Researcher: The target is an acyl carrier protein from Actinomycetes.
Target sequence: MSTDTIEAVRGVVAQHAALERDPATLAPDDDLFDAGMTSHRSVNLMMALEEELDVEFPDSALTRETFTSLRSIATAVDQVRG
Starting antibody Fv, VH then VL: VH: EVQLVESGGGLVQPGGSLRLSCAASGFTFSDYFMSWVRQAPGKGLEWVSVIWDNGITNYADSVKGRFTISRHNSKNTLYLQMNSLRAEDTAVYYCARLEDEDDVWGQGTTVTVSS VL: DIVMTQSPSFLSASVGDRVTITCRASQGNAIYLAWYQQKPGKAPKLLIYAADKLASGVPSRFSGSGSGTEFTLTISSLQPEDFATYYCQQETFKLPTTFGQGTKLEIK

Predicted complex (target, then binder):
């Protein structure tokens, strides 16, 4: 997992997750649902990540655990990319 | 006050069609995904369909190909077009905005499919 | 297909009892789990959202727990108004809503 992937994910979160706090203040392991992301917004975020990062998440990655933090999302993106 | 009011239910013969409507008020309708949930007499709740705020739709397997969900955002109205109706579609149909803690249900409209 | 199975389907209990209802998902990919109460002729009422958070206006005798594939609704001291049918509901990234078959709670 690269720091570049975490920062790419942060950019998408900033545009699509509708958090109540500045995404720049999120640590990689901070819980996005605790930061205000609803289940609806997590689905929108998943779709935005696929579009903007040109990835397709496998069914095994489509879990709440994967979408809990910037790091867990970035790990899944890196795994898809190989 | 947030409200959802369903209409368009009635008695219809097998193979027939009905269009259900749900009038929404008290919130910015275009910002939310909207769902239809049904309940057959004496049975449990069954999700039917959802339409996302971006217009993407999903359907339960039991209605796929026969039902079409749609929305008209400037009229604050959700629709369910039901074609090729069957006896097992007999139910109370609820319009719902299912958003985590911010859950809203209508009172339901009854569809009866019978000869 | 994602299946939510509640147990028991039917429960008879007395006022004051502690009641536990379990919901099992066929897959552990839920992003959201809720519990609803429904009385005859009425729309469902949200009790618990996000597996363990109490909805506004719901008495504290209701609680939820669980994760993955197994979730539990508990009523710590049953009251007369709690006799109803209870449903679990989950969302996943692929299917936004699936309900359990329901648990009917009746007076003993």
């Amino acid at each position: 997992m690269s720091t570049d992937t975490i920062e790419a994910v942060r950019g998408v979160v900033a545009q699509h997750a509708a958090l109540e706090r500045d995404p720049a203040t999120l640590a990689p392991d901070d819980d996005l649902f605790d930061a205000g992301m609803t289940s609806h917004r997590s689905v929108n975020l998943m779709m935005a990540l696929e579009e903007e990062l040109d990835v397709e998440f496998p069914d095994s990655a489509l879990t709440r655990e994967t979408f809990t933090s910037l790091r867990s999302i970035a790990t899944a993106v890196d795994q898809v990319r190989g | 006050e947030v409200q959802l009011v369903e209409s368009g239910g009635g008695l219809v013969q097998p193979g027939g069609s009905l269009r259900l409507s749900c009038a929404a008020s008290g919130f910015t309708f275009s910002d939310y995904f909207m769902s239809w949930v049904r309940q057959a007499p004496g049975k449990g709740l069954e999700w039917v369909s959802v339409i996302w705020d971006n217009g993407i739709t999903n359907y339960a397997d039991s209605v796929k190909g026969r039902f079409t969900i749609s929305r008209h955002n400037s009229k604050n109205t959700l629709y369910l077009q039901m074609n090729s109706l069957r006896a097992e579609d007999t139910a109370v149909y609820y319009c719902a905005r299912l958003e985590d803690e911010d859950d809203v249900w209508g009172q339901g409209t009854t569809v009866t499919v019978s000869s | 297909d994602i299946v939510m199975t509640q147990s028991p389907s039917f429960l008879s209990a007395s006022v004051g009892d502690r009641v536990t209802i379990t919901c099992r998902a066929s897959q552990g990919n839920a992003i959201y789990l809720a519990w609803y109460q429904q009385k005859p002729g009425k729309a469902p009422k949200l009790l618990i959202y996000a597996a363990d958070k109490l909805a506004s206006g719901v008495p504290s005798r209701f609680s939820g727990s669980g994760s993955g594939t197994e979730f539990t609704l508990t009523i710590s001291s049953l009251q007369p108004e709690d006799f109803a049918t209870y449903y679990c509901q989950q969302e996943t990234f692929k299917l936004p809503t699936t309900f359990g078959q329901g648990t009917k709670l009746e007076i003993k």
Every structure and binding effect discussed here is computed, not measured, so experiments may show something different.

Researcher: Counting residues sequentially along each chain, the first variant puts tryptophan in place of H:Phe33 (CDR-H1), leucine in place of H:Trp52 (CDR-H2) and methionine in place of L:Tyr32 (CDR-L1). Phe33 sits against the target's His40, Trp52 against its His40 and Val43, and Tyr32 against its Ser39. What happens?

Modeller: The variant is predicted to improve binding by a large margin, so all three edits carry forward. H:Trp33 now covers the target's His40 and Val43 and hydrogen-bonds to Asn44, H:Leu52 moves onto Met47, and L:Met32 stays on Ser39. Tryptophan's larger aromatic surface may help, though no edit is tested alone.

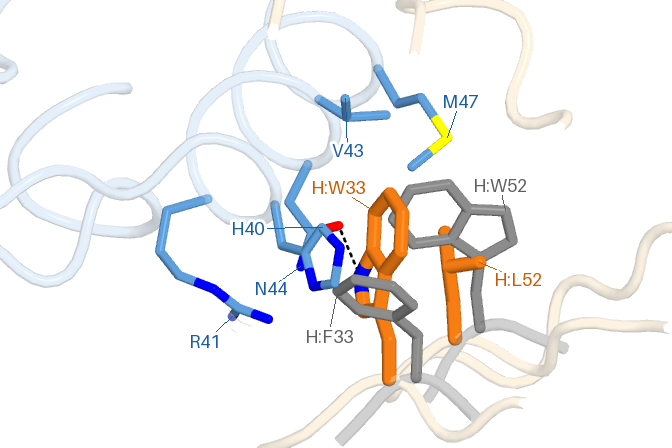
Tryptophan in place of H:Phe33 and leucine in place of H:Trp52 (old side chains gray, new ones orange), near the target's His40, Val43, Asn44 and Met47 (blue). Each close-up shows one of several predicted models, with close polar atoms joined by dashes; the text counts only contacts that most of the models share.

Researcher: Next come leucine in place of H:Ile56 (CDR-H2), tyrosine in place of H:Asp100 (CDR-H3), and, in CDR-L3, isoleucine in place of L:Thr92 and tyrosine in place of L:Phe93. Ile56 touches the target's Met47; Asp100 contacts Thr38 and hydrogen-bonds to Ser39; Thr92 grazes Val43; Phe93 fills a pocket of Ser42, Val43, Met46, Leu62, Thr63 and Phe67.

Modeller: Predicted affinity decreases sharply, and none of the four edits is kept. The model settles on no reliable placement for this variant, so there are no new contacts to read and no edit to single out.

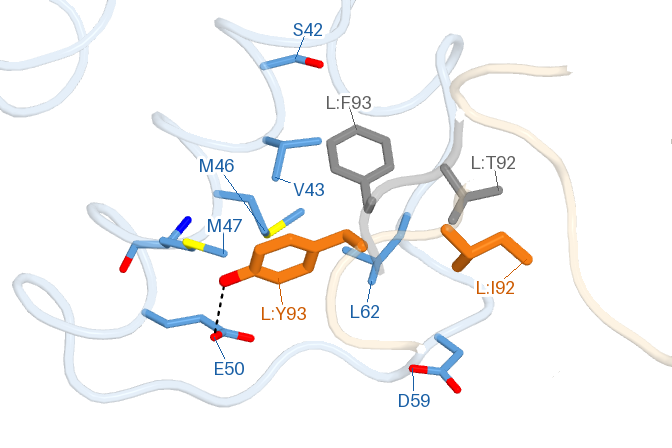
Tyrosine in place of L:Phe93 and isoleucine in place of L:Thr92, near the target's Val43, Met46 and Leu62.

Researcher: What about glycine in place of H:Leu98 and methionine in place of H:Glu99, both in CDR-H3, with phenylalanine in place of L:Leu95 in CDR-L3? Leu98 makes a backbone hydrogen bond to the target's His40, Glu99 hydrogen-bonds to Thr38 and His40, and Leu95 only brushes Val43.

Modeller: This is expected to be a much weaker binder, so the best design so far stands. H:Gly98 just skims His40, while H:Met99 and L:Phe95 hold no lasting contact. Methionine cannot replace glutamate's charged, hydrogen-bonding group, which probably contributes to the loss.

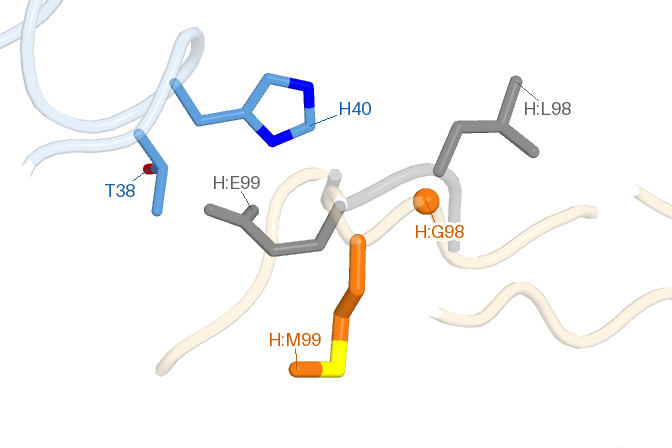
Methionine in place of H:Glu99 and glycine in place of H:Leu98, near the target's Thr38 and His40.

Researcher: Now glutamine in place of H:Asp31 (CDR-H1) and leucine in place of L:Met32 (CDR-L1). Asp31 makes a backbone hydrogen bond to the target's Arg41, and Met32 rests on Ser39.

Modeller: The predicted effect is negative, and neither edit is retained. H:Gln31 has no lasting contact, L:Leu32 touches Ser39 only lightly, and the neighbouring H:Asp53 loses its salt bridge with Arg41. Weaker engagement of Arg41 is a plausible cause, but the two edits cannot be separated.

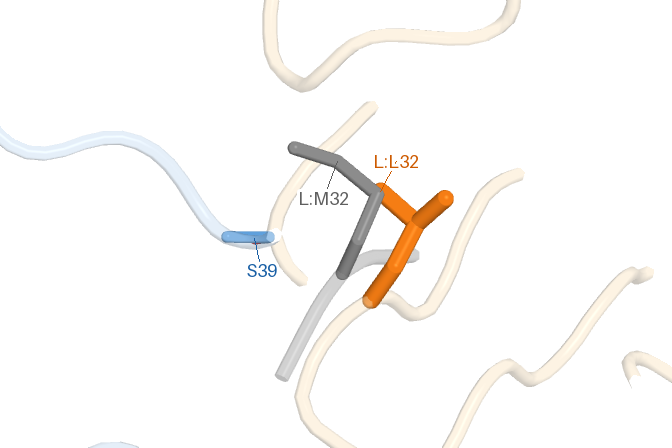
Leucine in place of L:Met32, near the target's Ser39.

Researcher: Suppose valine goes in place of H:Leu98 (CDR-H3) and threonine in place of L:Pro96 (CDR-L3). Leu98 has its backbone hydrogen bond to the target's His40; Pro96 has no steady contact.

Modeller: The variant is predicted to boost binding, and both edits join the best design so far. H:Val98 merely grazes His40 and L:Thr96 still touches nothing steadily. Elsewhere, L:Ile31 reaches Val43 and L:Phe93 reaches Arg64, but L:Met32 lets go of Ser39. With contacts both won and lost, the reason stays unclear.

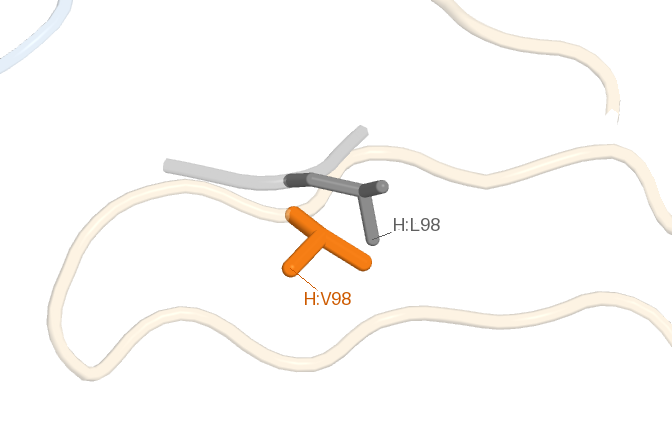
Valine in place of H:Leu98, with no target residue close enough to be drawn.

Researcher: The next variant has glutamate in place of H:Asp53 (CDR-H2), valine in place of L:Ile31 (CDR-L1), and isoleucine in place of L:Phe93 and tyrosine in place of L:Lys94 (both CDR-L3). Asp53 bonds to the target's Arg41 and Asn44; Ile31 touches Ser39 and Val43, with a backbone hydrogen bond to Arg64; Phe93 fills its pocket; Lys94 forms a salt bridge with Asp59.

Modeller: It is predicted to impair binding severely, and all four edits are dropped. The model again gives no trustworthy placement. Tyrosine does lack the positive charge that lets lysine pair with Asp59, but the blame cannot be assigned.

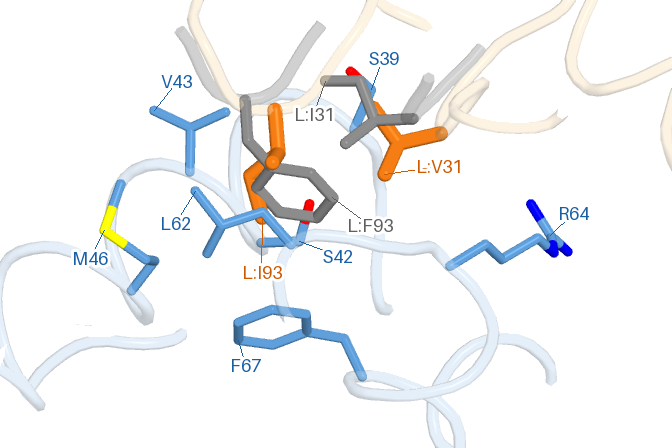
Isoleucine in place of L:Phe93 and valine in place of L:Ile31, near the target's Ser39, Val43, Met46, Leu62 and Phe67.

Researcher: And leucine in place of L:Glu91 together with isoleucine in place of L:Phe93, both in CDR-L3? Glu91 hydrogen-bonds to the target's His40, and Phe93 reaches from Ser42 to Phe67.

Modeller: Predicted affinity decreases by a wide margin; the best design so far is unchanged. L:Leu91 only skims His40, and L:Ile93 keeps Val43, Met46 and Leu62 but loses the rest of the pocket. Isoleucine is smaller and not aromatic, so it likely fills the space less well, while leucine cannot hydrogen-bond through its side chain.

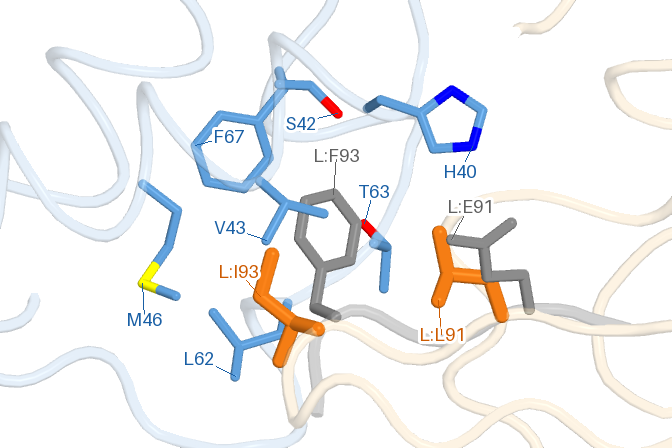
Isoleucine in place of L:Phe93 and leucine in place of L:Glu91, near the target's His40, Val43, Met46, Leu62 and Phe67.

Researcher: Consider asparagine in place of H:Asp31 (CDR-H1), leucine in place of H:Val98 (CDR-H3), and, in CDR-L1, leucine in place of L:Gly28 and valine in place of L:Ile31. Asp31 and Val98 lightly touch the target's Arg41 and His40, Gly28 touches nothing steadily, and Ile31 contacts Ser39, Val43 and Arg64.

Modeller: This is expected to be a stronger binder, and all four edits carry forward. H:Leu98 regains its backbone hydrogen bond to His40, L:Leu28 lightly meets Leu62 and Thr63, and L:Val31 keeps every contact of isoleucine. L:Asn29 also settles on Leu62. The added nonpolar contact may help, though the edits arrive together.

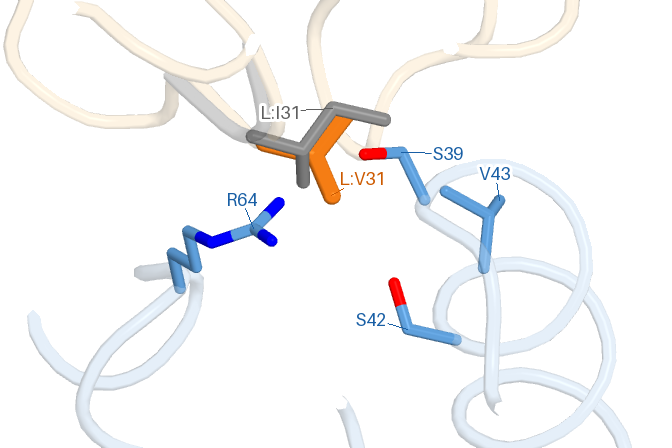
Valine in place of L:Ile31, near the target's Ser39, Val43 and Arg64.

Researcher: Next, arginine in place of H:Trp33 (CDR-H1), methionine in place of H:Leu98 (CDR-H3), arginine in place of L:Asn29 (CDR-L1) and isoleucine in place of L:Glu91 (CDR-L3). Trp33 contacts the target's His40, Val43 and Asn44; Leu98 and Glu91 each hydrogen-bond to His40; Asn29 lies on Leu62.

Modeller: The predicted effect is strongly negative, so none of these edits stays. H:Arg33 keeps only His40, and H:Met98 and L:Ile91 lose their contacts. L:Arg29 gains a salt bridge with Asp59, but L:Lys94 loses its own, so the new charge seems to replace an attraction rather than add one.

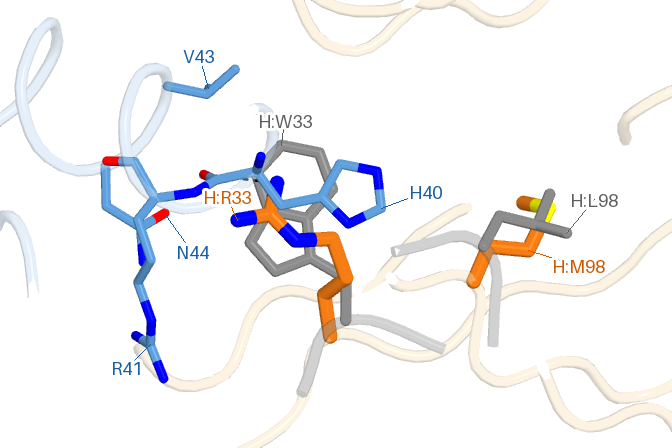
Arginine in place of H:Trp33 and methionine in place of H:Leu98, near the target's His40, Val43 and Asn44.

Researcher: Here lysine goes in place of H:Asn54 (CDR-H2), with phenylalanine in place of H:Leu98 and tryptophan in place of H:Asp100 (both CDR-H3). Asn54 grazes the target's Met47, Leu98 hydrogen-bonds to His40 through its backbone, and Asp100 contacts Thr38 and hydrogen-bonds to Ser39.

Modeller: It is predicted to diminish binding greatly, leaving the best design so far in place. H:Phe98 keeps the backbone bond and H:Lys54 brushes Asn44, but H:Trp100 touches only Thr38. Swapping a small acid for a bulky aromatic probably costs the Ser39 bonds.

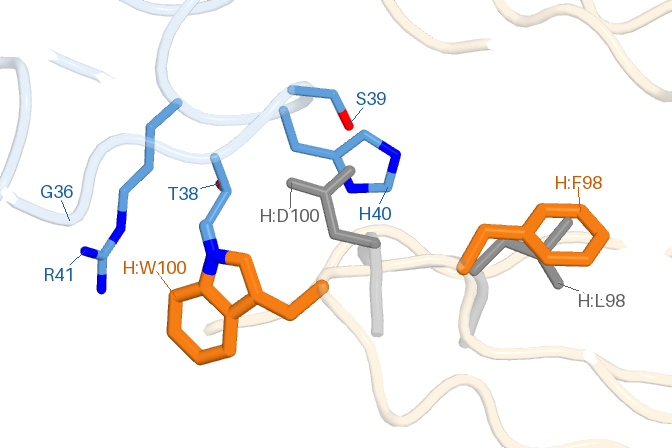
Tryptophan in place of H:Asp100 and phenylalanine in place of H:Leu98, near the target's Thr38, Ser39 and His40.

Researcher: What if tyrosine replaces two CDR-L3 residues, going in place of L:Phe93 and in place of L:Leu95? Phe93 lines the target's Val43, Met46, Leu62, Thr63, Arg64 and Phe67; Leu95 grazes Val43.

Modeller: Predicted affinity decreases, and both edits are set aside. Yet L:Tyr93 keeps most of the pocket and adds a hydrogen bond to Ser42, while L:Tyr95 gains Val43 and Met47. The contacts do not explain the drop; placing a polar hydroxyl in a largely nonpolar pocket is one possible cost.

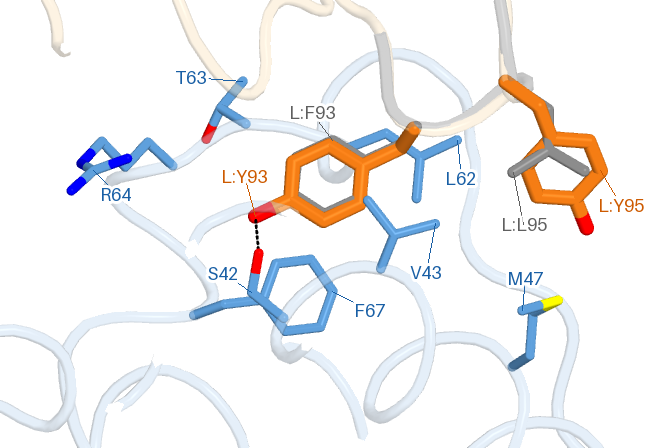
Tyrosine in place of L:Phe93 and of L:Leu95, near the target's Ser42, Val43, Met47, Leu62 and Phe67.

Researcher: Now asparagine in place of H:Leu52 and aspartate in place of H:Asn54, both in CDR-H2, plus glutamine in place of L:Phe93 in CDR-L3. Leu52 covers the target's Met47, Asn54 only grazes it, and Phe93 occupies its pocket.

Modeller: A much weaker binder is expected, and the best design so far holds. H:Asn52 barely reaches Asn44 and Met47, and H:Asp54 reaches nothing steadily. L:Gln93 keeps Met46 and Leu62 and hydrogen-bonds to Asp59. Polar side chains probably suit these nonpolar surfaces poorly.

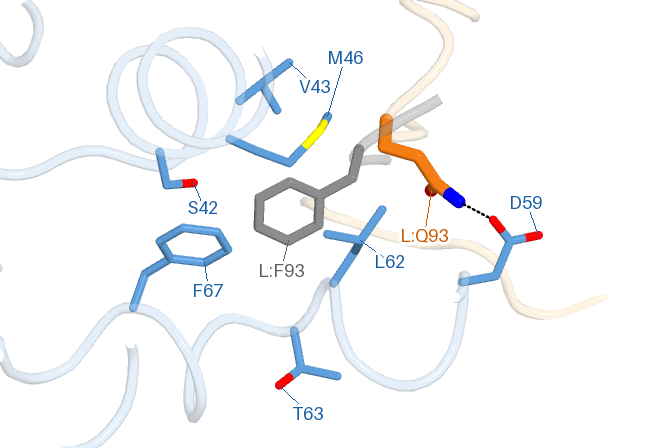
Glutamine in place of L:Phe93, near the target's Val43, Met46, Asp59, Leu62 and Phe67.

Researcher: Try lysine in place of H:Glu99 (CDR-H3), threonine in place of L:Val31 (CDR-L1), and tyrosine in place of L:Glu91 and leucine in place of L:Phe93 (both CDR-L3). Glu99 bonds to the target's Thr38 and His40, Val31 contacts Ser39, Val43 and Arg64, Glu91 bonds to His40, and Phe93 fills the pocket.

Modeller: The variant is predicted to impair binding badly, and no edit is kept. H:Lys99 finds no steady partner, L:Thr31 and L:Tyr91 both meet Ser39, and L:Leu93 loses Met46 and Arg64. Reversing the charge at Glu99 likely hurts, but four edits are entangled.

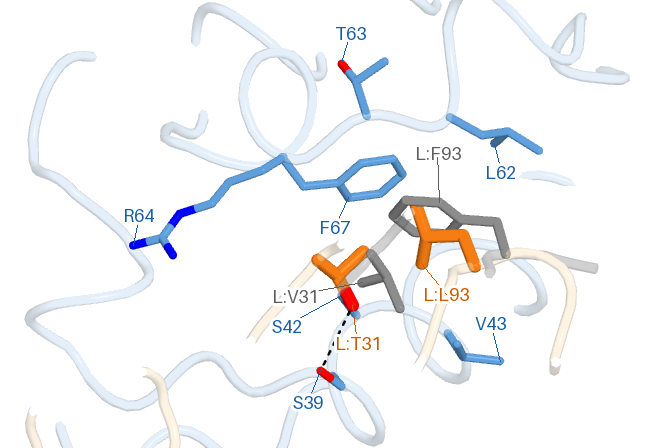
Leucine in place of L:Phe93 and threonine in place of L:Val31, near the target's Ser39, Val43, Leu62, Arg64 and Phe67.

Researcher: A smaller set: glycine in place of H:Asp53 (CDR-H2) and threonine in place of L:Val31 (CDR-L1). Asp53 has a salt bridge with the target's Arg41 and a hydrogen bond to Asn44; Val31 has the contacts just described.

Modeller: The predicted effect is negative, and large; both edits are discarded. H:Gly53 makes no lasting contact, whereas L:Thr31 preserves all of valine's. Glycine has no side chain to pair with Arg41, so position 53 is the likelier source, though not a proven one.

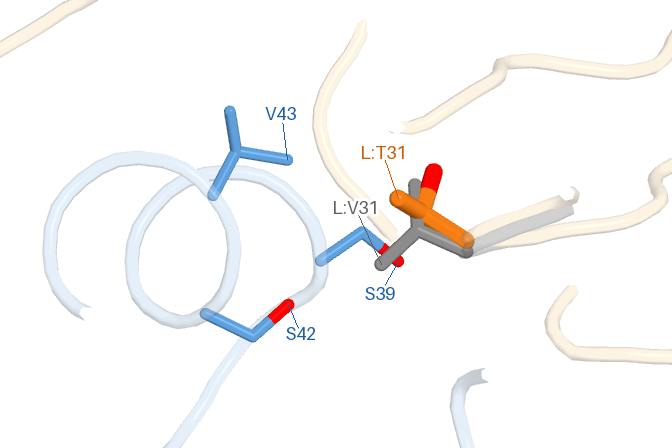
Threonine in place of L:Val31, near the target's Ser39, Ser42 and Val43.

Researcher: Next are tryptophan in place of H:Leu52 and serine in place of H:Asp53 (CDR-H2), glycine in place of H:Glu99 (CDR-H3) and aspartate in place of L:Phe93 (CDR-L3). These residues hold, in order, the target's Met47; Arg41 and Asn44; Thr38 and His40; and the pocket.

Modeller: Binding is predicted to be greatly diminished, and the best design so far survives intact. With no dependable placement, new contacts cannot be described. A charged aspartate is a poor match for a mostly nonpolar pocket, but that is only one candidate cause among four.

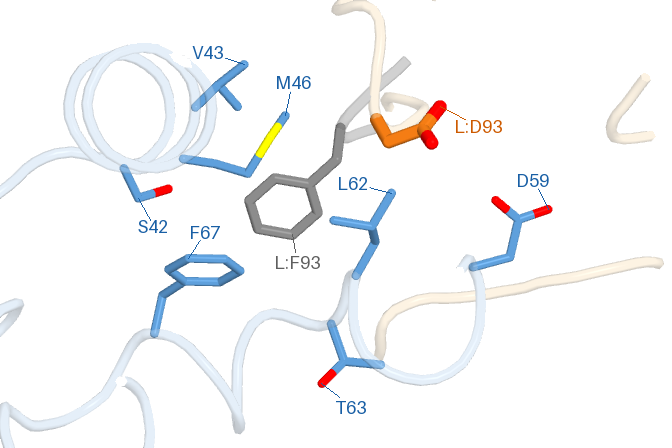
Aspartate in place of L:Phe93, laid onto the earlier design's pose, near the target's Val43, Met46, Asp59, Leu62 and Phe67.

Researcher: Does tryptophan in place of H:Leu52 (CDR-H2) fare differently beside serine in place of L:Asn29 (CDR-L1)? Leu52 lies on the target's Met47 and Asn29 on Leu62.

Modeller: Predicted affinity again decreases substantially, and neither edit is adopted. H:Trp52 actually touches more, namely Val43, Asn44 and Met47, while L:Ser29 only brushes Asp59 and Leu62. However, H:Asp53 loses its salt bridge with Arg41. The bulkier tryptophan may disturb that neighbour.

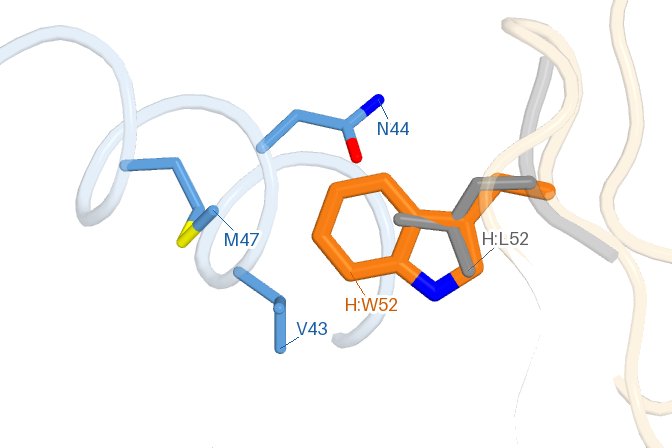
Tryptophan in place of H:Leu52, near the target's Val43, Asn44 and Met47.

Researcher: And tyrosine in place of both H:Asp53 (CDR-H2) and H:Asp100 (CDR-H3)? Asp53 bonds to the target's Arg41 and Asn44, and Asp100 to Ser39.

Modeller: This is expected to be a far weaker binder, so both aspartates remain. H:Tyr53 rests on Asn44 without the salt bridge, and H:Tyr100 scarcely meets Ser39. Losing two negative charges and their bonds is the likely reason.

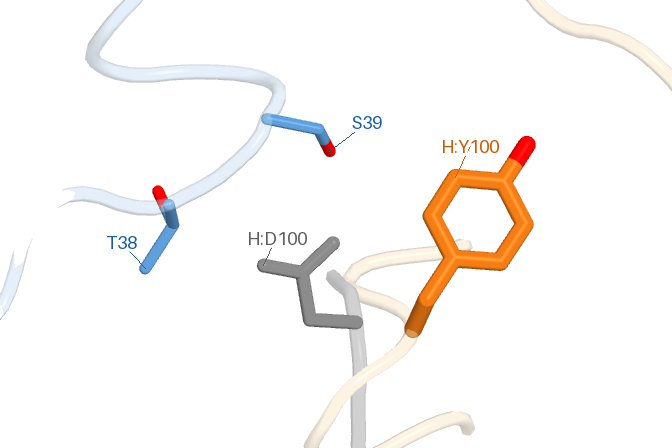
Tyrosine in place of H:Asp100, near the target's Thr38 and Ser39.

Researcher: Last, leucine in place of H:Ile56 (CDR-H2) and lysine in place of L:Leu28 (CDR-L1). Ile56 covers the target's Met47; Leu28 lightly touches Leu62 and Thr63.

Modeller: Predicted binding is essentially unchanged, and the best design so far keeps its own residues. H:Leu56 still covers Met47, and L:Lys28 makes the same light contacts. Leucine and isoleucine are similar in size and polarity, which fits the result.

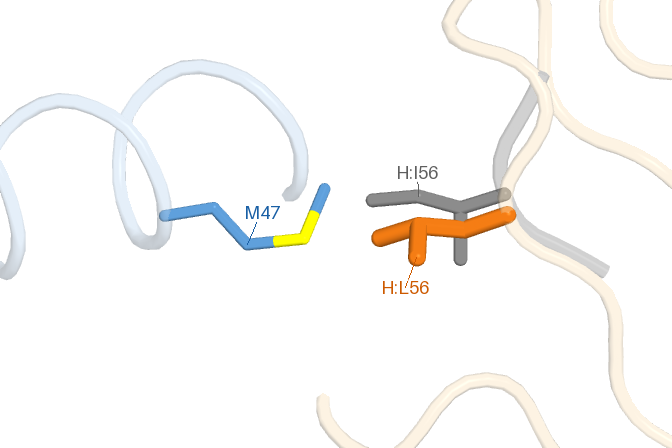
Leucine in place of H:Ile56, near the target's Met47.

Researcher: Which design finishes as the overall best?

Modeller: The one with H:Asn31, H:Leu98, L:Leu28 and L:Val31 added to the earlier H:Trp33, H:Leu52, L:Met32 and L:Thr96. It is predicted to bind far better than the start.
Final design, VH then VL: VH: EVQLVESGGGLVQPGGSLRLSCAASGFTFSNYWMSWVRQAPGKGLEWVSVILDNGITNYADSVKGRFTISRHNSKNTLYLQMNSLRAEDTAVYYCARLEDEDDVWGQGTTVTVSS VL: DIVMTQSPSFLSASVGDRVTITCRASQLNAVMLAWYQQKPGKAPKLLIYAADKLASGVPSRFSGSGSGTEFTLTISSLQPEDFATYYCQQETFKLTTTFGQGTKLEIK

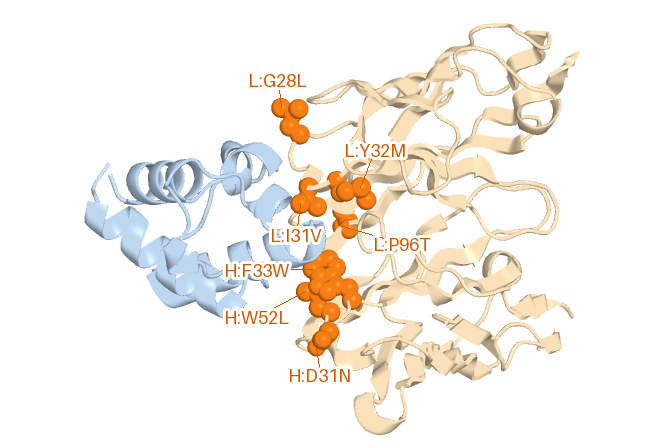
The whole final complex, with the target pale blue, the binder pale orange, and side chains that differ from the start as orange spheres.

Researcher: So what does this target want from a binder?

Modeller: The predictions favor an aromatic, nonpolar anchor at L:93 for the pocket of Val43, Met46, Leu62 and Phe67. Every variant replacing that phenylalanine loses, tyrosine's included, though never with that edit alone.

They also favor acids around the target's Thr38 to Arg41: H:Asp53 for Arg41, H:Glu99 for Thr38 and His40, H:Asp100 for Ser39, and L:Glu91 for His40. No variant that changes one of these is predicted to gain. L:Lys94 supplies the opposite charge for Asp59.

On the heavy chain, tryptophan at 33 suits His40, Val43 and Asn44, and a modest nonpolar residue at 52 suits Met47; tryptophan at 52 makes more contacts there yet appears only in losing variants after the first edit. Some positions look tolerant: leucine or valine at H:98, isoleucine or valine at L:31, and isoleucine or leucine at H:56.

What to avoid, then, is polar or charged groups in the L:93 pocket, and loss or reversal of the acids facing Thr38 to Arg41. Since most edits are tested in groups, these are leanings, not isolated effects.